A helical minibinder against Streptomyces MlaB

The surface that the binder covers on MlaB, a component of the Mla ABC-type transporter from Streptomyces, is formed by short stretches of helix and their neighboring loops. It mixes exposed nonpolar side chains with acidic and basic ones, and a 90-residue minibinder lays two helices across it. Every effect described here rests on a computer's assessment of a predicted complex, so neither structures nor outcomes are measured.

Target sequence: MSPEPARPRPAAAAPVPAGPRLDVYPLTGRRGFRAAGEVSLPTRVIWERALERAVREGEDVYYLELSALTFVDVAGAGVLADAARSLGEGRRLVLHRPPGSLPRVLDLLWPGLAGIEVSAS

Starting binder sequence: DDRAERELFADILASLERMYRYLREVRRSGGGSGEGARRRRRSMRRTARAEVELLRRIDRRLRRRIFRRVPRRSQRRFRRLLRRIERELQ

Predicted starting complex, target first:
């Protein structure tokens, strides 16, 4: 289930630094994914791929369950903003329980952005 | 609202701090000298430069006094950290 903590000196095949993680799981019973962990420089590719899928595969509503995200950096908010702009009319991403900073950064840098709905529950 | 704005700025500073820490850790670990490691470092630096551009937009807003409720000390910390990151990316 949960991996053991990383040891201080892993073998030479260990990944470039033991850093933050991001796990993305499809939701059951609705179009969307759950993300757990941290959106930051080392995990940005994972986040980008998840949002590319959301744009490509979503219908009118695509759900992002974000209550297990511990951190989203400014670039991560930018990926989300770009995804929202790529949606067609009548489509939206619903952010369930995002870290509080995420909606605030979106409002700061992408004011008036369409295609995103924030849900606390 | 003063509290919400301070919390937002604190979160932005945390973004900078995480990026700086990671860039330094990658440099310290070496990441290897092979072609794969060099490609990974170049890609990482490209994404970091993109984030720096977004953070410069925030800095411009501070200069226009959009964040009047953010203490000058916090604004100076933001700028110092941004400069440190820029040096790491050169």
């Amino acid at each position: 289930m949960s991996p053991e903590p990383a040891r201080p000196r892993p073998a030479a095949a260990a990944p470039v630094p033991a850093g933050p993680r991001l796990d993305v799981y499809p939701l059951t019973g609705r179009r969307g994914f759950r993300a757990a962990g941290e959106v930051s420089l080392p995990t940005r590719v994972i986040w980008e791929r998840a949002l590319e899928r959301a744009v490509r595969e979503g219908e009118d509503v695509y759900y992002l369950e974000l209550s297990a995200l511990t951190f989203v950096d400014v670039a991560g908010a930018g990926v989300l903003a770009d995804a929202a702009r790529s949606l067609g009319e009548g489509r939206r991403l619903v952010l369930h329980r995002p870290p509080g900073s995420l909606p605030r950064v979106l409002d700061l840098l992408w004011p008036g952005l369409a295609g995103i709905e924030v849900s606390a529950s | 609202d003063d509290r919400a704005e301070r919390e937002l700025f604190a979160d932005i500073l945390a973004s900078l701090e995480r990026m700086y820490r990671y860039l330094r850790e990658v440099r310290r670990s070496g990441g290897g000298s092979g072609e794969g490691a060099r490609r990974r470092r170049r890609s990482m630096r490209r994404t970091a430069r993109a984030e720096v551009e977004l953070l410069r937009r925030i800095d411009r807003r501070l200069r226009r006094r959009i964040f009047r409720r953010v203490p000058r000390r916090s604004q100076r910390r933001f700028r110092r950290l941004l400069r440190r990151i820029e040096r790491e990316l050169q």

Each candidate carries one mutation and is compared with the working design, the best sequence up to that point. Mutated positions always belong to the binder.

The first candidate changes T to R at position 47, in the second helix, where threonine rests against target L41 and R44 and forms a backbone hydrogen bond with the latter. The calculation strongly favors it. Arginine keeps contact with R44 and forms a salt bridge with target E48, while binder E7 gains another with target R104. A long, positive side chain probably suits this site because it reaches an acid that threonine cannot. This candidate becomes the working design.

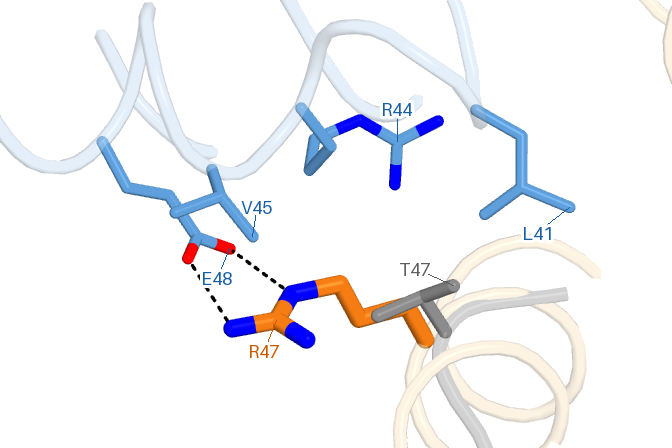
T to R at position 47, with the old side chain in gray, the new one in orange and target L41, R44, V45 and E48 in blue. Here and below, any dashes link polar atoms that lie close in one sampled model; the text follows the consensus of the predictions, so the two can differ.

One turn earlier, a methionine lies against target L41. Changing M to Q at position 44 is predicted to be deleterious. Glutamine hydrogen-bonds to the backbone of L41 but gives up the nonpolar contact, and the bond apparently does not repay the loss of cover for an exposed leucine.

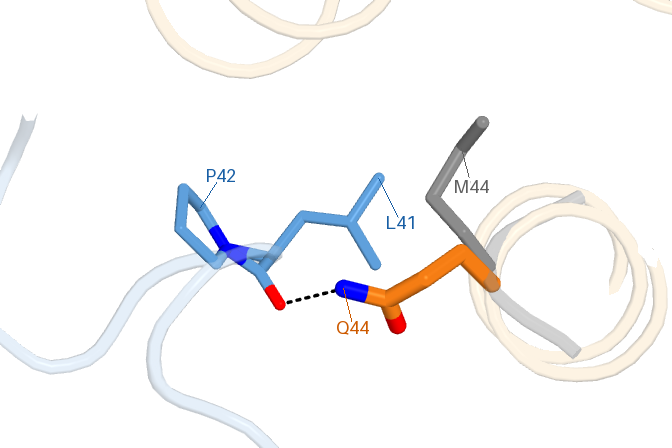
M to Q at position 44, beside target L41 and P42.

In the first helix, D to W at position 11 replaces an aspartate that touches target S101. The rank is essentially unchanged. Tryptophan spreads over target F71, V72, S101 and V105 and hydrogen-bonds to the V72 backbone, but binder R57 and F67 lose nonpolar contacts with target L109 and L108, respectively. Gains and losses may cancel, and aspartate stays.

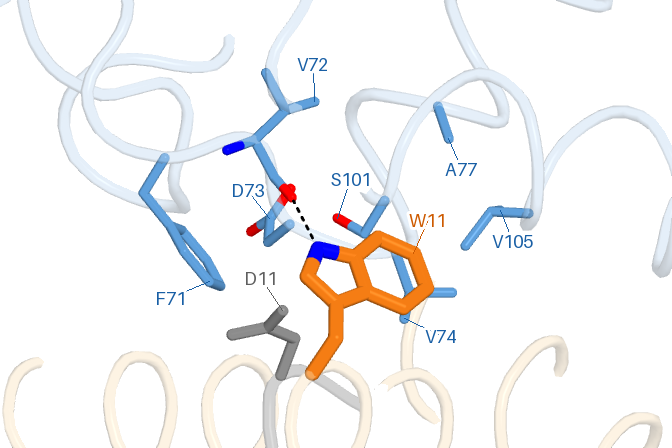
D to W at position 11, with target F71, V72, S101 and V105 among the residues shown.

The next candidate changes Y to A at position 22, where the first helix sets an aromatic ring against target L41 and P42. The mutation is predicted to be neutral. Alanine still touches both residues, and binder L23 comes into contact with L41. The ring seems dispensable, though removing it earns nothing and tyrosine is retained.

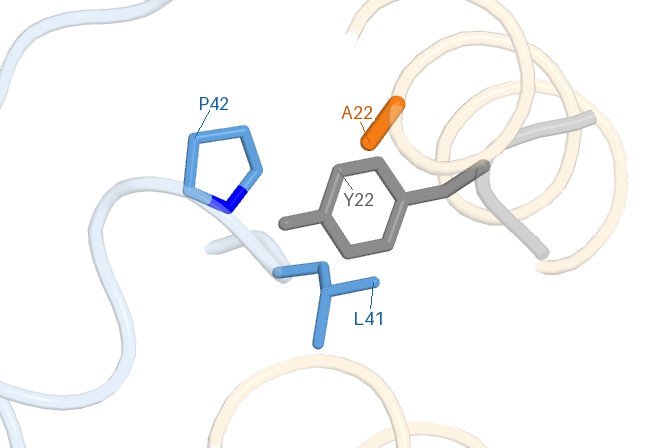
Y to A at position 22, facing target L41 and P42.

Nearby, M to Q at position 19 alters a side chain that only grazes target L41. This candidate ranks lower. Glutamine makes equally little contact and binder L23 again meets L41, so the interface offers no clear explanation. Methionine may help to pack the binder's own helices, a task less suited to a polar amide.

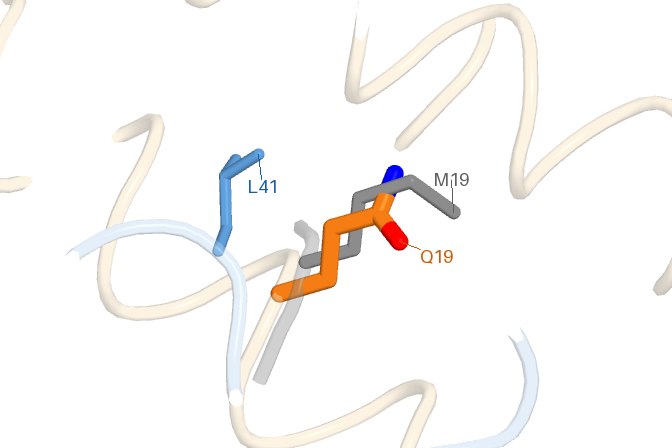
M to Q at position 19, near target L41.

Y to G at position 22 removes the whole side chain that covers target L41 and P42. The calculation strongly disfavors this candidate. Glycine holds no lasting contact with the target, although binder L23 touches L41. Since alanine is tolerated, the likely causes are the loss of the last side-chain carbon and the flexibility that glycine brings to a helix.

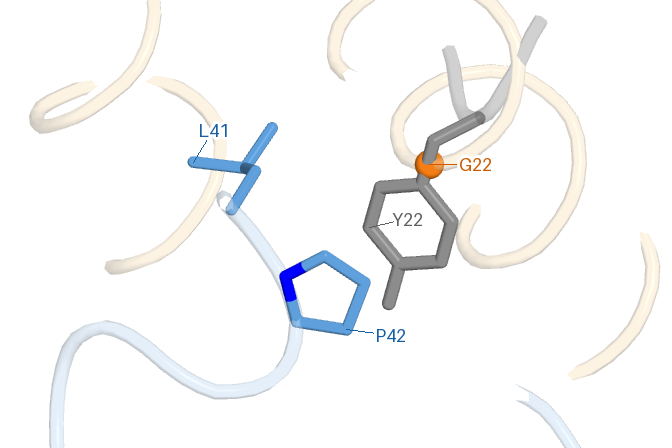
Y to G at position 22, with target L41 and P42.

E to S at position 51 replaces a second-helix glutamate that forms a salt bridge with target R44 and touches A75, while lying close to the like charge of target D73. The result ranks below the working design. Serine keeps a hydrogen bond to R44, and binder I12 gains contact with target V74. The charge pair and reach of glutamate seem to be worth more than relief from any repulsion by D73.

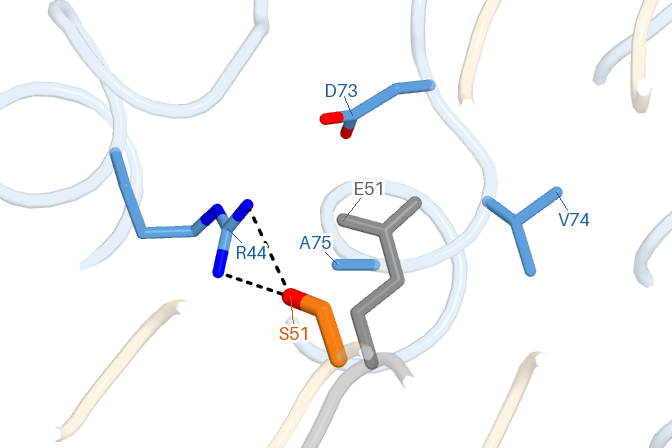
E to S at position 51, among target R44, D73, V74 and A75.

Another candidate changes Y to V at position 22, again in place of the ring on target L41 and P42. The calculation shows no real preference. Valine maintains both contacts, with small rearrangements elsewhere. Taken with alanine and glycine, it suggests that this patch needs some nonpolar side chain but is permissive about size. The working design keeps tyrosine.

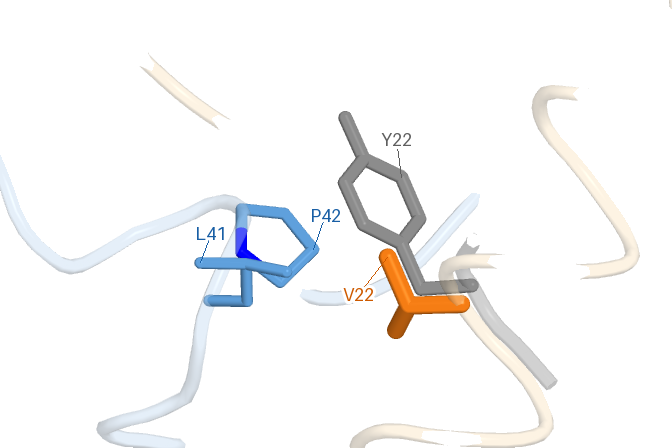
Y to V at position 22, against target L41 and P42.

A first-helix serine touches target D73 and hydrogen-bonds to the backbone of V74. Changing S to H at position 15 is predicted to be neutral. Histidine loses that bond and lies against target F71 and D73, while binder A14 loses its contact with F71. One modest interaction appears to substitute for another, and serine remains.

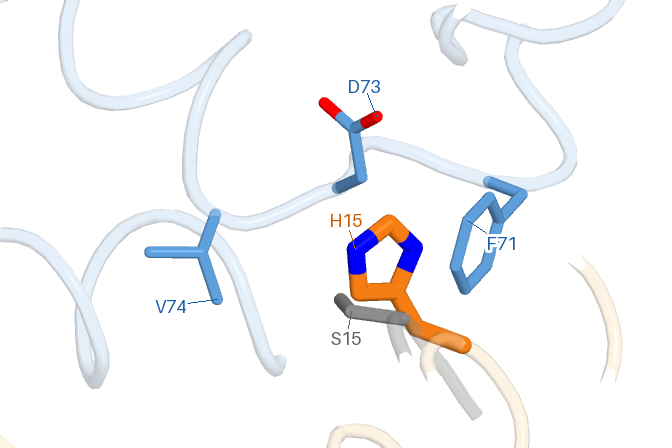
S to H at position 15, beside target F71, D73 and V74.

A to G at position 48 removes a second-helix methyl group that only brushes target L41. The calculation disfavors the mutation. Glycine is just as marginal a partner; binder M19 gains contact with L41, and binder A14 parts from target F71. With so little changing at the site itself, a less stable helix is a plausible cause.

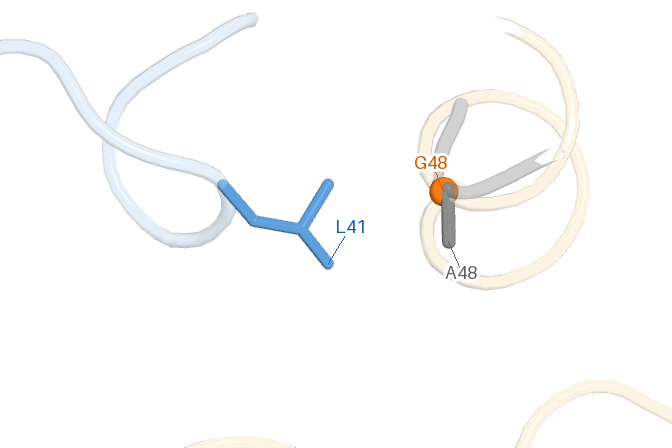
A to G at position 48, near target L41.

Further along this helix, L to V at position 54 shortens a side chain lodged against target V74, A75 and W110. The mutation is predicted to be deleterious. Valine makes no consistent contact with the target. It is still nonpolar, so the problem is probably reach, perhaps compounded by the poorer fit of a beta-branched residue in a helix.

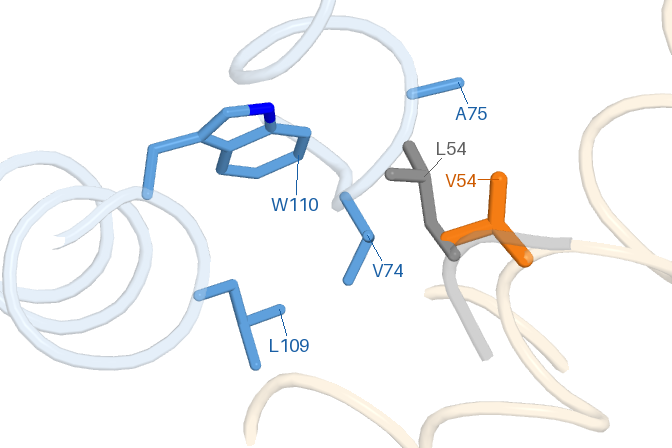
L to V at position 54, with target V74, A75, L109 and W110.

Its neighbor has only a glancing contact with target V74. Changing L to Y at position 55 leaves the rank about where it was. Tyrosine meets V74 more fully and several first-helix contacts shift, but binder R57 loses its hold on target L109. The extra bulk seems to redistribute contacts without a net benefit, so it is not carried forward.

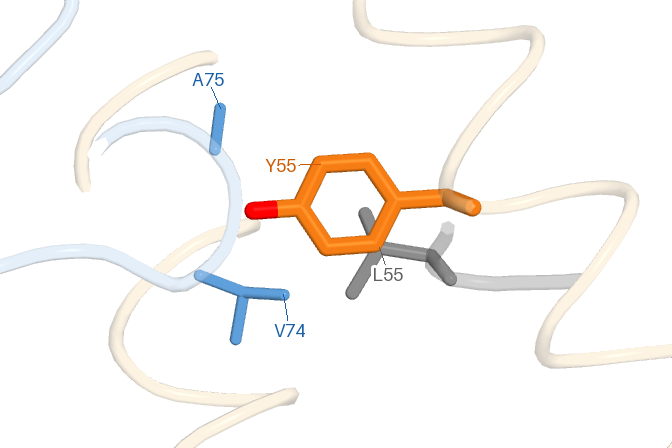
L to Y at position 55, next to target V74 and A75.

R to A at position 57 truncates an arginine that lies along target L109 and hydrogen-bonds to its backbone. The predicted effect is neutral. Alanine hardly reaches L109, which suggests that both interactions contribute little, perhaps because an exposed hydrogen bond competes with water. Arginine stays in the working design.

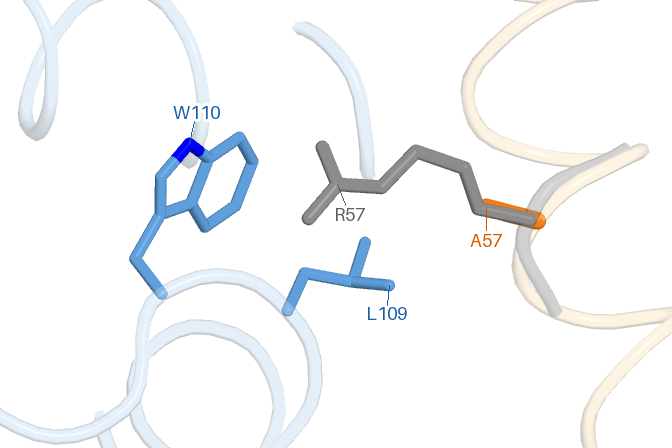
R to A at position 57, near target L109 and W110.

R to Q at position 47 replaces the arginine that touches target R44 and pairs with target E48. This candidate ranks far lower. Glutamine preserves the R44 contact but forms no salt bridge, and the one between binder E7 and target R104 also disappears. Both uncharged residues tried here, threonine and glutamine, fall well short of arginine, which points to positive charge within reach of E48 as the important feature.

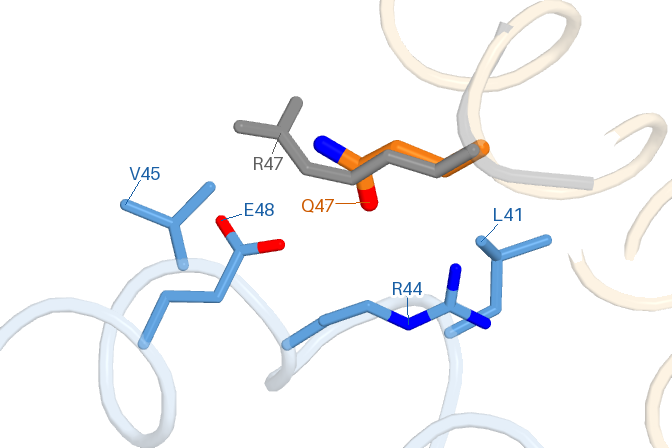
R to Q at position 47, with target L41, R44, V45 and E48.

L to M at position 62 changes a second-helix residue that has no regular contact with the target. The mutation is predicted to be beneficial. Methionine also stays clear of the target, but binder E51 gains hydrogen bonds to the backbone of target V74 and A75. The effect is presumably indirect, perhaps a change in internal packing that seats the helix better. This candidate, carrying R47 and M62, becomes the working design.

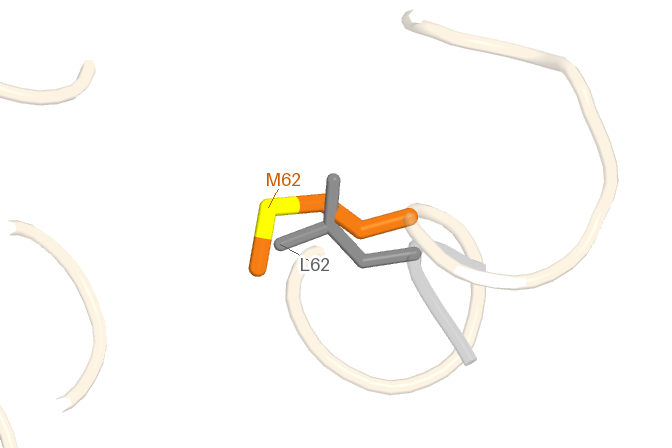
L to M at position 62, with no target residue close enough to be shown.

Near the start of the first helix, A to E at position 4 replaces a residue at the very edge of contact with target R104. The calculation is indifferent. Glutamate scarcely touches R104 and forms no salt bridge, so a nearby opposite charge appears insufficient without suitable geometry. Alanine is kept.

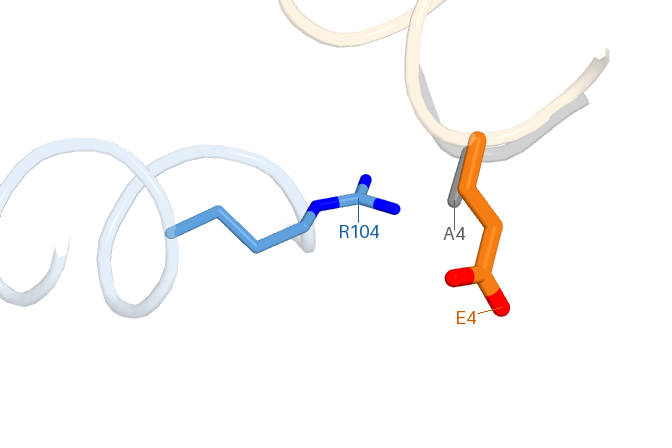
A to E at position 4, near target R104.

R to Q at position 57 again replaces the arginine that touches target L109 and bonds to its backbone. The candidate ranks level with the working design and is not adopted. Glutamine, like alanine, makes only faint contact with L109, reinforcing the inference that this arginine is optional.

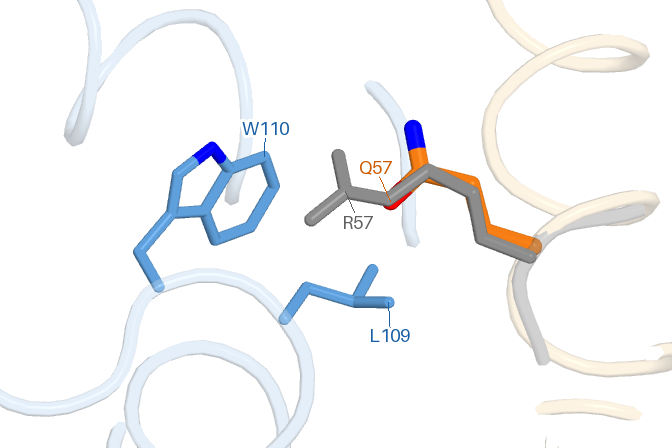
R to Q at position 57, beside target L109 and W110.

R to Y at position 40 alters a second-helix residue with no persistent target contact. The change is predicted to be neutral and is left out. Tyrosine finds no partner on the target either, so its ring probably has nothing to add to the interface.

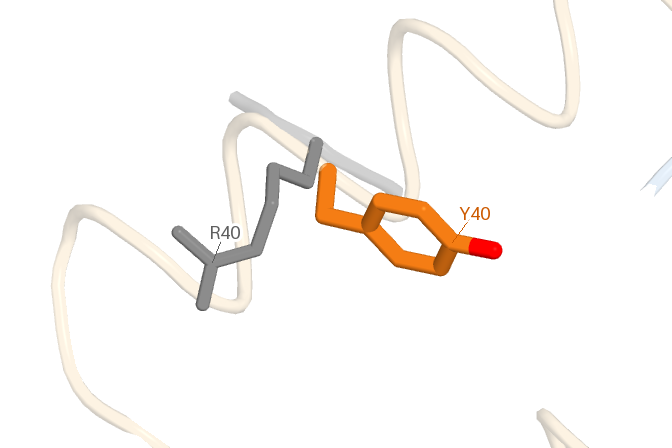
R to Y at position 40, with no target residue near enough to draw.

R to A at position 28 trims a first-helix arginine that also lies outside the interface. The rank barely moves. Alanine likewise makes no steady contact, consistent with a charge that plays little part in recognition, and the working design is unchanged.

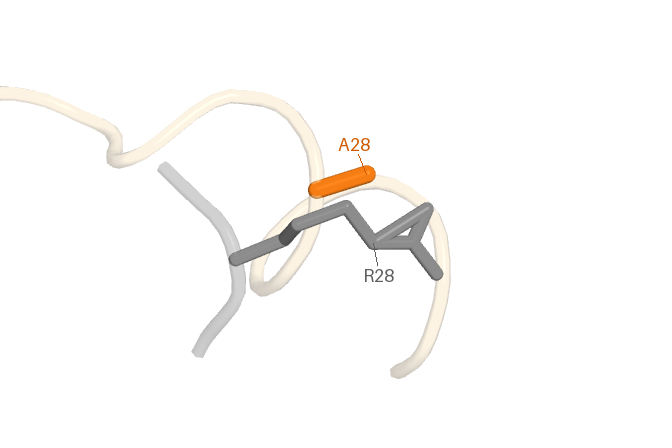
R to A at position 28, with no target residue in range.

The best design overall combines T to R at position 47 with L to M at position 62. It ranks far higher than the starting binder, and its interface is predicted with confidence.

Final binder sequence: DDRAERELFADILASLERMYRYLREVRRSGGGSGEGARRRRRSMRRRARAEVELLRRIDRRMRRRIFRRVPRRSQRRFRRLLRRIERELQ

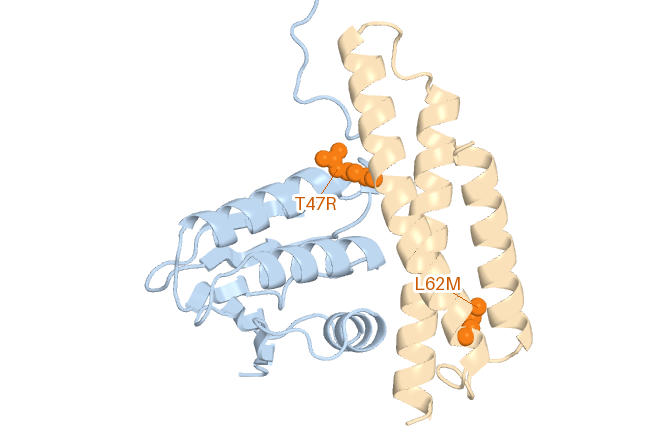
The final complex, with the target in pale blue, the binder in pale orange and the side chains that differ from the start as orange spheres.

For this target, the predictions favor a second helix that alternates charge pairing with nonpolar contact: arginine at position 47 for target E48, glutamate at 51 for target R44 and the backbone of V74 and A75, and a nonpolar side chain with the reach of leucine at 54 for target V74 and W110. Target L41 is best covered by nonpolar residues, with methionine at binder position 44 and tyrosine, valine or alanine at 22. Methionine is also preferred at 19 and 62, probably for indirect reasons. Binder R18 pairs with target E38, and L8, I58 and R61 touch the target helix bearing R104, L108 and L109, though their importance is untested.

Positions 4, 11, 15, 28, 40, 55 and 57 accept the replacements tried without predicted gain, even when these add contacts. The changes that the predictions advise against are loss of charge at 47 or 51, a shorter side chain at 54, glutamine for methionine at 19 or 44, and glycine in the helices at 22 or 48.